Nanobody design against a YCII-related domain-containing protein

The target is a YCII-related domain-containing protein: MKLQMIYKDDESGGEGCPSVYLADNGEFVVQGPQVDEATAGELRNVLPGETAVRISAEVILGAVRRFTAPDTREH

The starting nanobody, numbered sequentially along its chain: QVQLQESGGGLVQAGGSLRLSCAASGQTSSILVMGWFRQAPGKEREFVALIVISSGSTYYADSVQGRFTISRDNAETTVYLQMNSLKPEDTAVYYCAAMTNDDDDDGYLYNYWGQGTQVTVSS

This is the structural model for those sequences.
Amino acid sequence: MKLQMIYKDDESGGEGCPSVYLADNGEFVVQGPQVDEATAGELRNVLPGETAVRISAEVILGAVRRFTAPDTREH
Amino acid sequence: QVQLQESGGGLVQAGGSLRLSCAASGQTSSILVMGWFRQAPGKEREFVALIVISSGSTYYADSVQGRFTISRDNAETTVYLQMNSLKPEDTAVYYCAAMTNDDDDDGYLYNYWGQGTQVTVSS
């Protein structure tokens, strides 16, 4: 699966930043730190092989904005 | 490496329909997403609709949801925008755009654009 980055956290100089990618199968891939055990306990209908990550609203909204905008430069 | 050519614009009465086409040529296998944007006089260019080429998944601006449909041909080199129940506020130049897997460093996602086709909806 090949990925194209759509948006990442602004604080990033490089590593470990939550990010959203478009995969070549048309899905989004979301990168971020895994939730802790207490937070994982709040999830519902978890199936084998599923995981959850933390990502800020700013990164999600930024990905949507870029995916649907002609000018994706940050402010 | 990719060229886009729009067609199908014109003058139509409110409540009418038009179908726009966008033919892609060149290195079309690099295209990930094709979309339609529009720009009315004195306004910023705005998103209308997009289709993810490999999956056929679509997404629409709220203002056109339920009235416009984006689709692609079987060869995946042409996309269409079916515009129904047209309103005067849909009057704009409509642009086809493509996102490819060959991004530049300045963060633009839609790197290729057509010249635009005028849609005018009269009351």
């Amino acid at each position: 699966m090949k990925l194209q980055m759509i948006y990442k956290d602004d604080e990033s100089g490089g590593e470990g930043c939550p990010s959203v990618y478009l995969a070549d199968n048309g899905e989004f891939v979301v990168q971020g730190p895994q939730v802790d055990e207490a937070t994982a306990g709040e999830l519902r209908n978890v199936l084998p092989g599923e995981t959850a990550v933390r990502i800020s609203a700013e990164v999600i909204l930024g990905a949507v904005r870029r995916f649907t905008a002609p000018d994706t430069r940050e402010h | 490496q990719v060229q886009l050519q729009e067609s199908g614009g014109g003058l139509v009465q409110a409540g009418g329909s038009l179908r726009l086409s966008c033919a892609a040529s060149g290195q079309t296998s690099s295209i990930l997403v094709m979309g339609w944007f529009r720009q009315a006089p004195g306004k910023e260019r705005e998103f209308v609709a997009l289709i993810v080429i490999s999956s056929g998944s679509t997404y629409y601006a709220d203002s056109v949801q339920g009235r416009f449909t984006i689709s692609r041909d079987n060869a995946e080199t042409t996309v269409y925008l079916q515009m129904n129940s047209l309103k005067p506020e849909d009057t704009a130049v409509y642009y086809c755009a493509a996102m490819t897997n060959d991004d530049d460093d300045d963060g633009y996602l839609y790197n290729y654009w057509g010249q635009g086709t005028q849609v005018t909806v009269s009351s």

All structures and binding outcomes here are computed predictions, not measurements.

The first step pairs T100S and Y110L in the binder's CDR3, and predicted binding weakens. The swaps remove a methyl group and an aromatic ring, but neither design has a reliable modelled position on the target, so contacts cannot explain the loss. The starting sequence remains the working design.

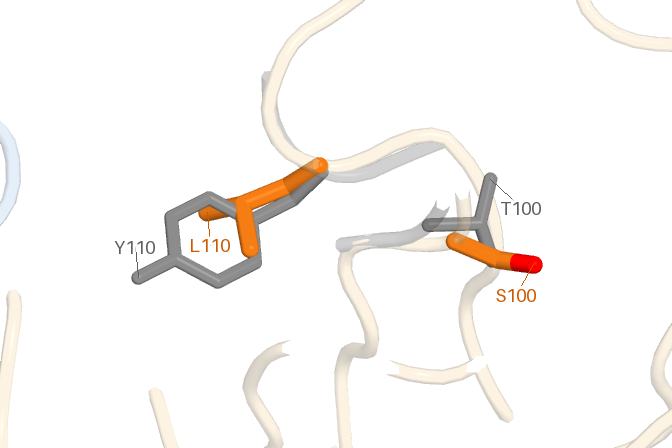
T100S and Y110L, with old side chains gray and new ones orange; target residues, blue in these close-ups, are too distant to appear. Here and below, any dashes link polar atoms that lie close in one sampled model; a bond that most other predictions lack is treated as absent in the text.

The variant with L32A in CDR1 and L109R in CDR3 is predicted to have lower affinity. One leucine shrinks and the other gives way to a charge. The placement is again too uncertain to interpret, and both swaps are dropped.

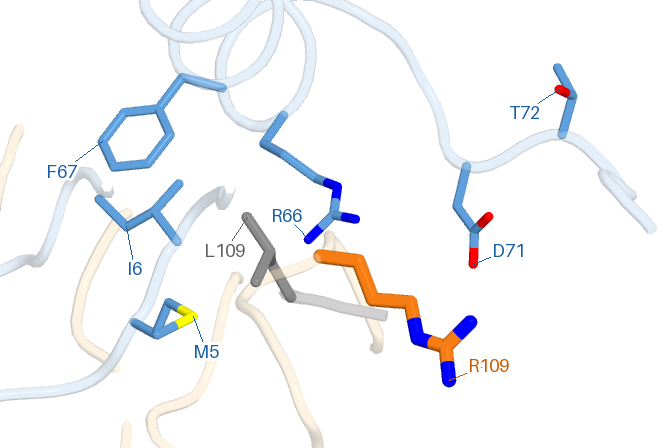
L109R near target Ile6, Arg66 and Phe67.

In the model, L50I in CDR2 with D106G in CDR3 leaves binding about the same. A pose does emerge, with binder Ile50 against target Phe67 and Gly106 making no consistent contact, but neither swap is adopted.

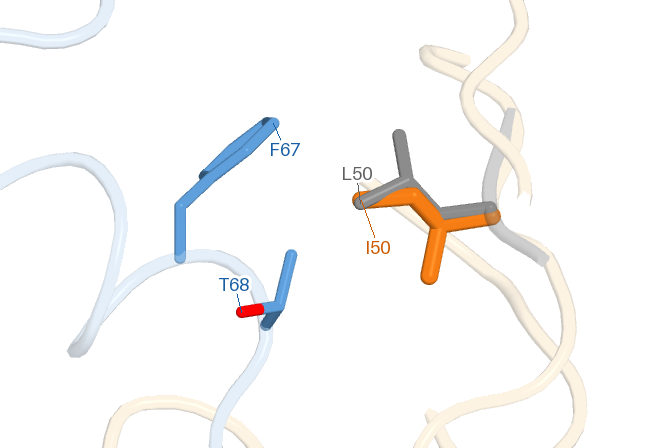
L50I beside target Phe67 and Thr68.

Once S55N in CDR2 and D105Y in CDR3 are introduced, the predicted interaction strengthens. Binder Asn55 rests on target Gly26 and hydrogen bonds to its backbone. Binder Tyr105 lies against target Met5, Tyr7, Lys8 and Arg66, bonding to the Lys8 backbone and, through its own backbone, to Arg66. A tyrosine ring can cover nonpolar surface, including the stems of lysine and arginine, far better than aspartate. The pair shares the credit and enters the working design.

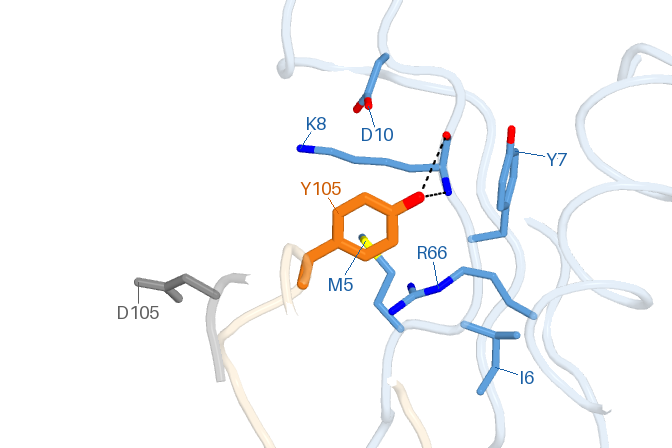
D105Y among target Met5, Tyr7, Lys8 and Arg66.

L109F is predicted to lower affinity sharply. Binder Leu109 sits against target Ile6 and Arg66, and with phenylalanine there the complex has no dependable pose. The ring is hydrophobic too, so its size or shape is the likely problem. Leucine stays.

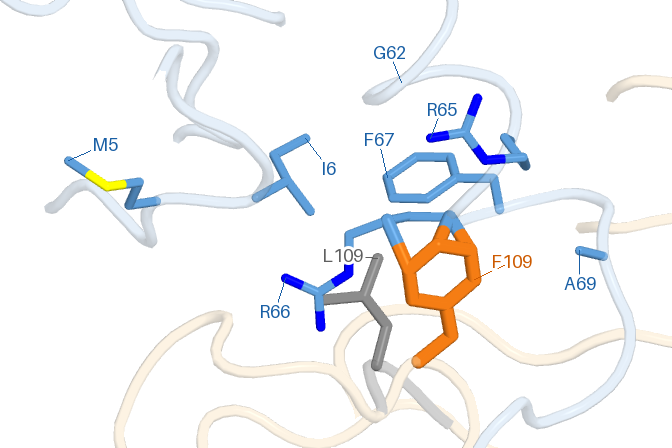
L109F near target Ile6, Arg66 and Phe67.

The calculation for N55S with L109P gives much weaker binding. The pair replaces the asparagine that bonds to target Gly26 and the leucine that meets Ile6 and Arg66, and the pose becomes uncertain. Serine has less reach, while proline restricts the loop and lacks a backbone NH. Either could matter, and neither is kept.

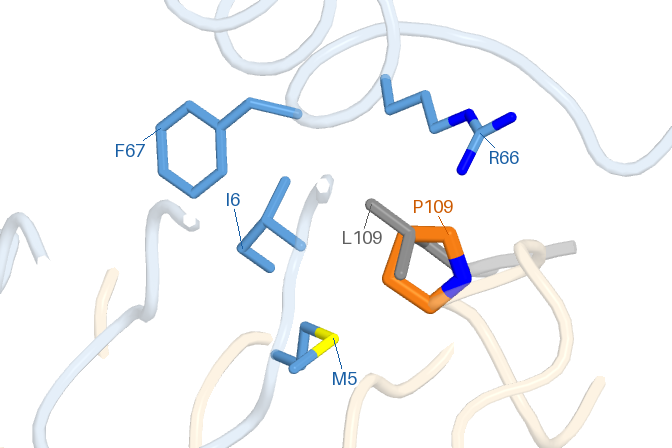
L109P near target Ile6 and Arg66.

With Y105D and L109R in place, the predicted interaction weakens greatly. No trustworthy pose remains once the binder loses both the tyrosine's broad contact and the leucine's packing. Arginine at 109 might also be repelled by target Arg66, though the effects cannot be separated. Both swaps are discarded.

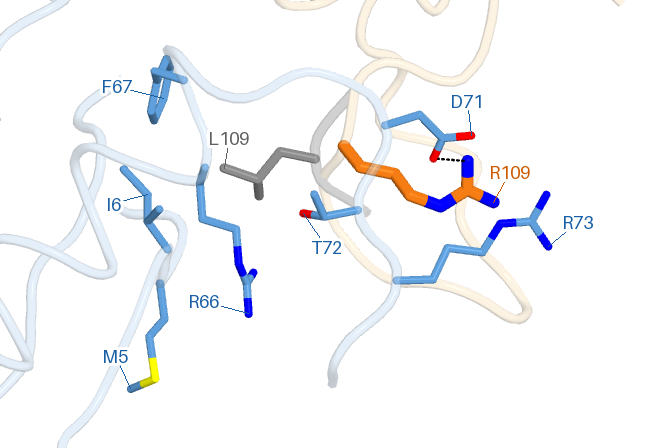
L109R near target Ile6, Arg66 and Asp71.

The variant carrying V52L in CDR2 and Y110R is predicted to lose much of its affinity. In the working design, binder Val52 touches target Gly26 and Tyr110 hydrogen bonds to the backbone of target Phe67. The variant cannot be placed with confidence; crowding at 52 or loss of the phenol at 110 could be responsible. The working design stands.

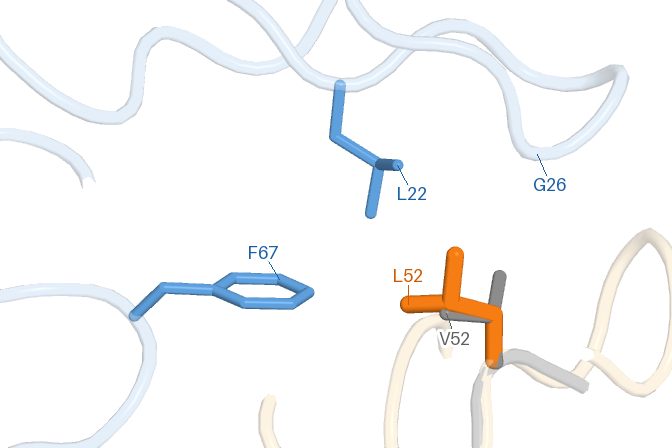
V52L beside target Leu22, Gly26 and Phe67.

The model predicts that L32Y weakens binding. Binder Leu32 leans on target Gln4, whereas the tyrosine variant has no settled pose. A compact aliphatic side chain seems to fit here better than a long, rigid ring, and leucine is retained.

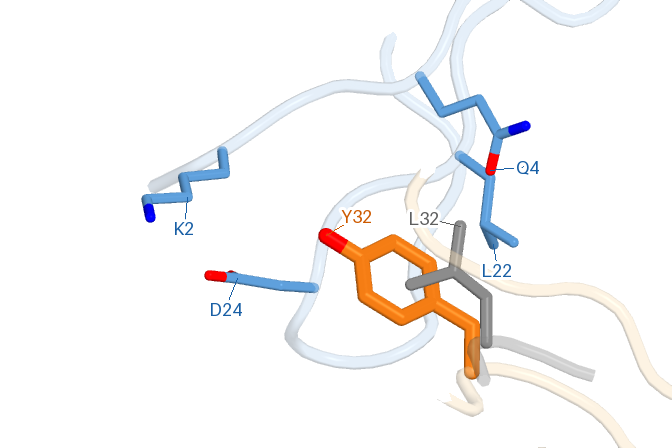
L32Y near target Lys2, Gln4, Leu22 and Asp24.

When Y108N is introduced in CDR3, the predicted interaction strengthens. Binder Tyr108 lay against target Asp71. Asn108 instead hydrogen bonds to the backbone of target Thr72 and contacts Arg73, while the backbone of binder Gly107 also bonds to Thr72. The small amide probably lets CDR3 settle closer to this polar target loop. Y108N joins the working design.

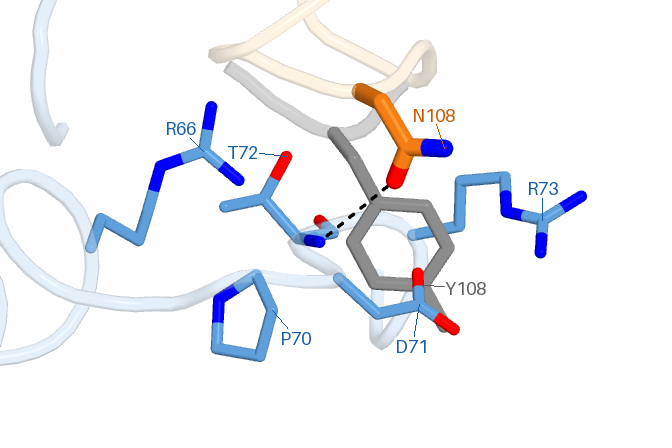
Y108N beside target Asp71, Thr72 and Arg73.

The CDR3 pair N101T and Y105Q is predicted to reduce affinity. Binder Asn101 only grazed target Leu3 and Gln4, and threonine makes no lasting contact. Gln105 keeps none of the tyrosine's contacts, and the backbone bond from binder Asp102 to target Gln4 also goes. Losing the ring is the likelier cause, though it is not isolated. Neither swap is taken.

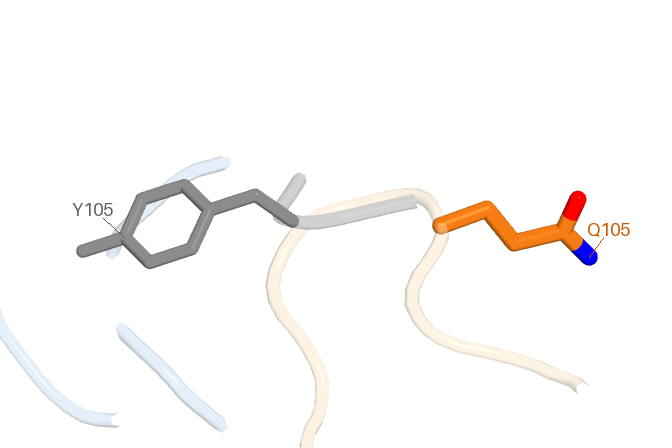
Y105Q, with no target residue near enough to be drawn.

In the model, L50I with N55D weakens binding. Binder Ile50 still meets target Phe67, but Asp55 loses the hydrogen bond to target Gly26 and merely brushes it and Asn25. Unlike asparagine, an aspartate side chain cannot donate a hydrogen bond to a backbone carbonyl, which may explain the loss. The pair is set aside.

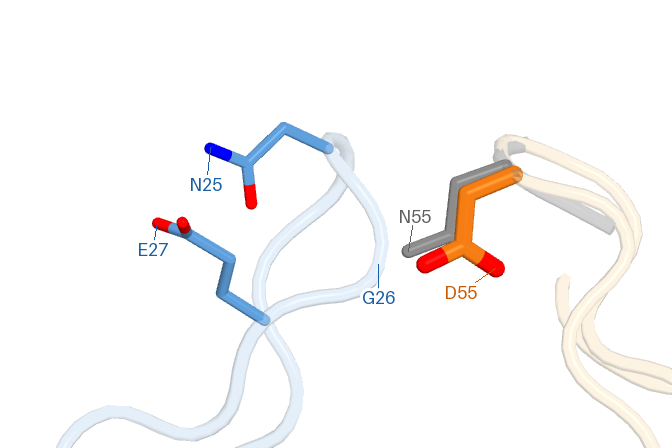
N55D near target Asn25, Gly26 and Glu27.

Once L50N and V52F are made, the predicted interaction weakens. Binder Asn50 still touches target Phe67, and Phe52 reaches beyond Gly26 to Leu22 and Phe67. Yet binder Val33 loses Phe67, Leu32 shifts from Gln4 to Asp24, and Ser54 loses its bond to the Gly26 backbone. The ring may displace its neighbours, and an amide is a poor partner for Phe67. Both are dropped.

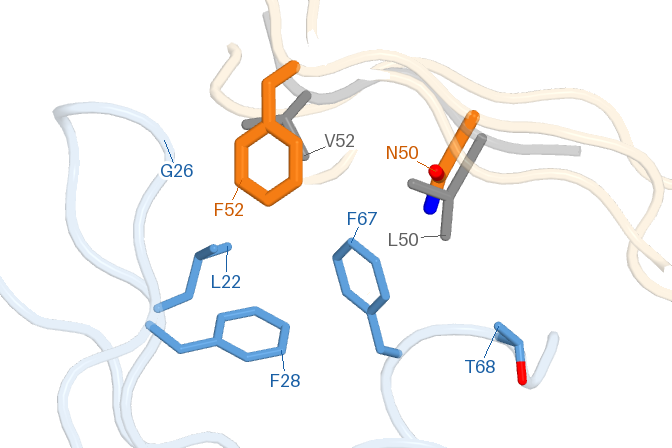
V52F and L50N near target Leu22, Gly26 and Phe67.

The double reversion Y105D and N108Y is predicted to lower affinity. Binder Asp105 holds none of the tyrosine's contacts. Tyr108 lies on target Asp71 and Arg73, but the bonds from binder positions 107 and 108 to Thr72 disappear. A new salt bridge between binder Asp106 and target Arg73 apparently cannot compensate, so Tyr105 and Asn108 stay.

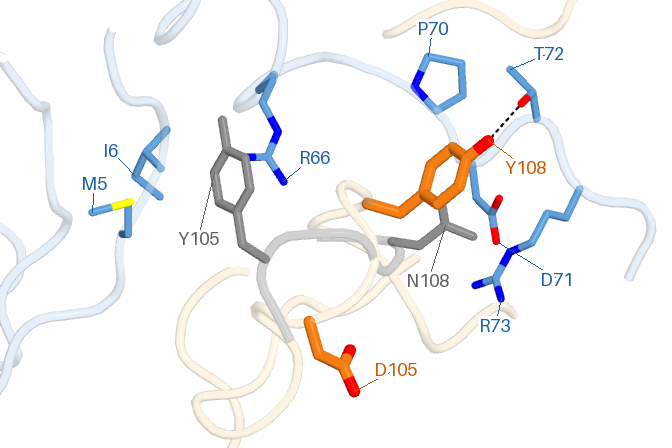
N108Y and Y105D near target Met5, Arg66, Asp71 and Arg73.

The calculation for L32F with N55K gives far weaker binding. Binder Phe32 spreads from target Gln4 onto Lys2, Leu22 and Asp24, while Lys55 rests on Asn25 without the bond to Gly26. Binder Ser54 also loses its Gly26 bond, and Val33 leaves Phe67. Touching more residues seems little help when the neighbouring fit is disturbed. Neither swap is kept.

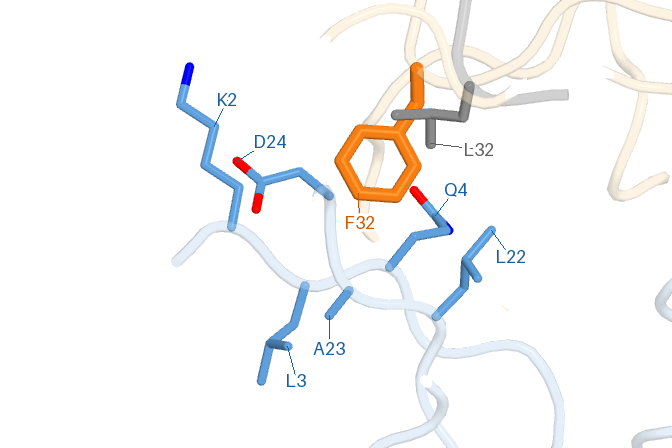
L32F among target Lys2, Gln4, Leu22 and Asp24.

With D103N in CDR3, the predicted interaction is essentially unaltered. Binder Asp103 had no regular partner. Asn103 bonds through its backbone to target Gln4, but binder Asp102 loses its equivalent bond, so the change looks like an even trade. It is not carried forward.

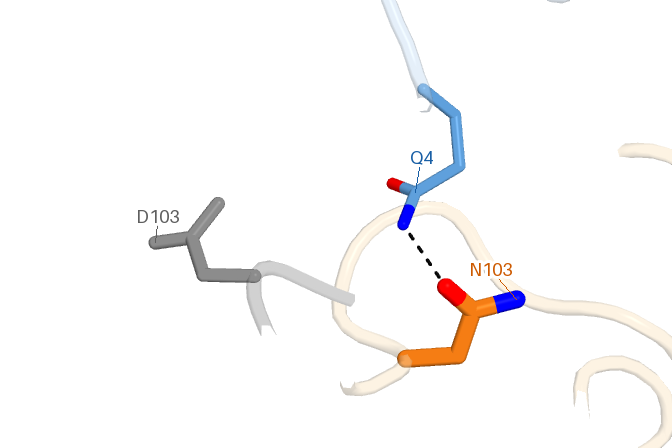
D103N beside target Gln4.

D106A is predicted to preserve affinity. Binder Asp106 only skims target Arg73, and alanine likewise skims Thr72 and Arg73. The charge appears to contribute little at this edge of the interface, and the working design is unchanged.

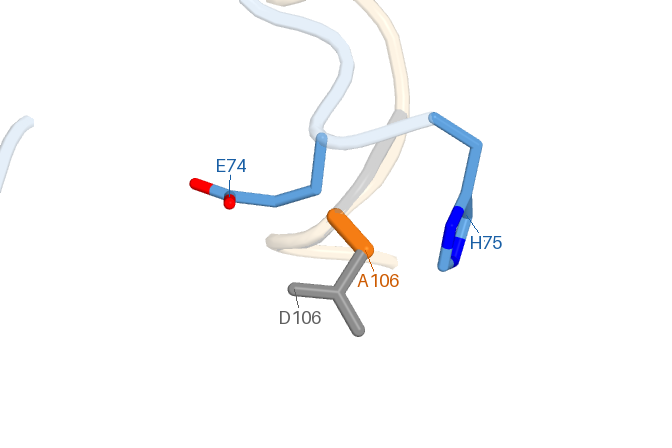
D106A near target Glu74 and His75.

The model predicts that S57F in CDR2 with N101L strengthens binding. Binder position 57 has no stable target contact before or after. Leu101 turns asparagine's glancing contact into packing against target Lys2 and Gln4, plausibly along their nonpolar stems. Binder Leu32 gains Leu22 and Asp24, and Ser54 bonds to the Asn25 backbone, although Tyr105 loses its backbone bond to Arg66. The contacts point to Leu101, but it is not tested alone, and both swaps enter the working design.

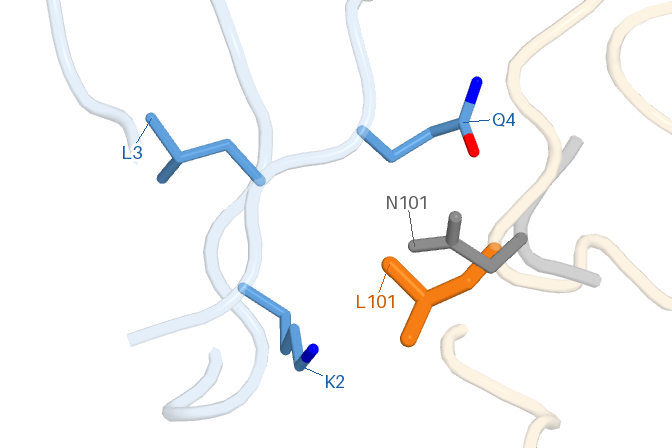
N101L beside target Lys2, Leu3 and Gln4.

Once L50V and Y110F are introduced, the predicted interaction weakens. The shorter binder Val50 hardly reaches target Phe67. Phe110 lacks the hydroxyl, loses the hydrogen bond to the Phe67 backbone, and only grazes Phe67 and Ala69. Both swaps thus loosen the hold on the same target residue, and neither is adopted.

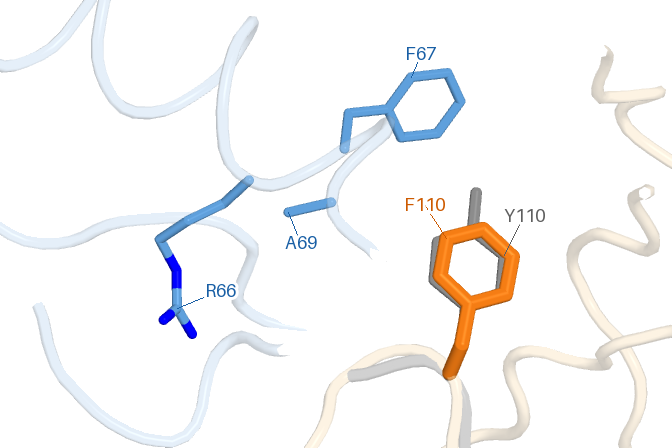
Y110F near target Arg66, Phe67 and Ala69.

The best design overall carries S55N, S57F, N101L, D105Y and Y108N. It is predicted to bind far better than the start, with moderate confidence in the modelled interface.

Its sequence is: QVQLQESGGGLVQAGGSLRLSCAASGQTSSILVMGWFRQAPGKEREFVALIVISNGFTYYADSVQGRFTISRDNAETTVYLQMNSLKPEDTAVYYCAAMTLDDDYDGNLYNYWGQGTQVTVSS

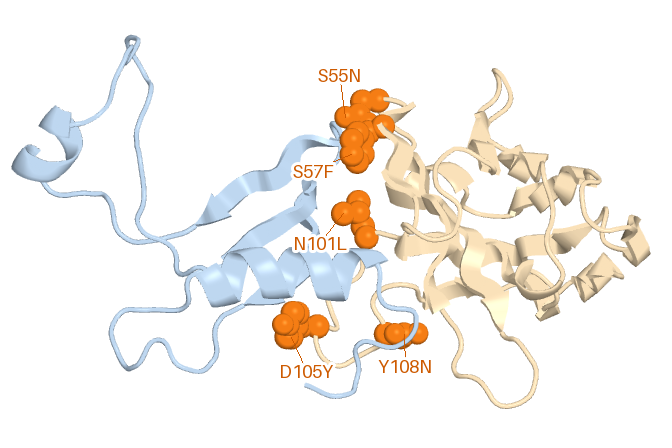
The final complex, with the target pale blue, the binder pale orange and the changed side chains as orange spheres.

The predictions favor a binder that surrounds target Phe67 with modest hydrophobic side chains, here Val33, Leu50 and Met99, and bonds to its backbone with Tyr110. Along the target's N-terminal strand they favor a broad ring at 105, Leu109 against Ile6 and Arg66, and leucines at 32 and probably 101 beside Gln4. Near target Gly26 they favor compact Val52, with Ser54 and Asn55 as neutral hydrogen-bond partners. At target Thr72 they favor a small amide at 108, while the binder's framework residues Phe37, Arg45, Phe47 and Trp113 cover target Thr68 to Pro70.

The modelled results argue most directly against aromatic rings at binder positions 32, 108 and 109. Paired swaps also caution against added bulk at 52, charge at 55 or 109, shorter or polar side chains at 50, and replacing the tyrosines at 105 and 110. Removing the charge at 103 or 106 makes little predicted difference.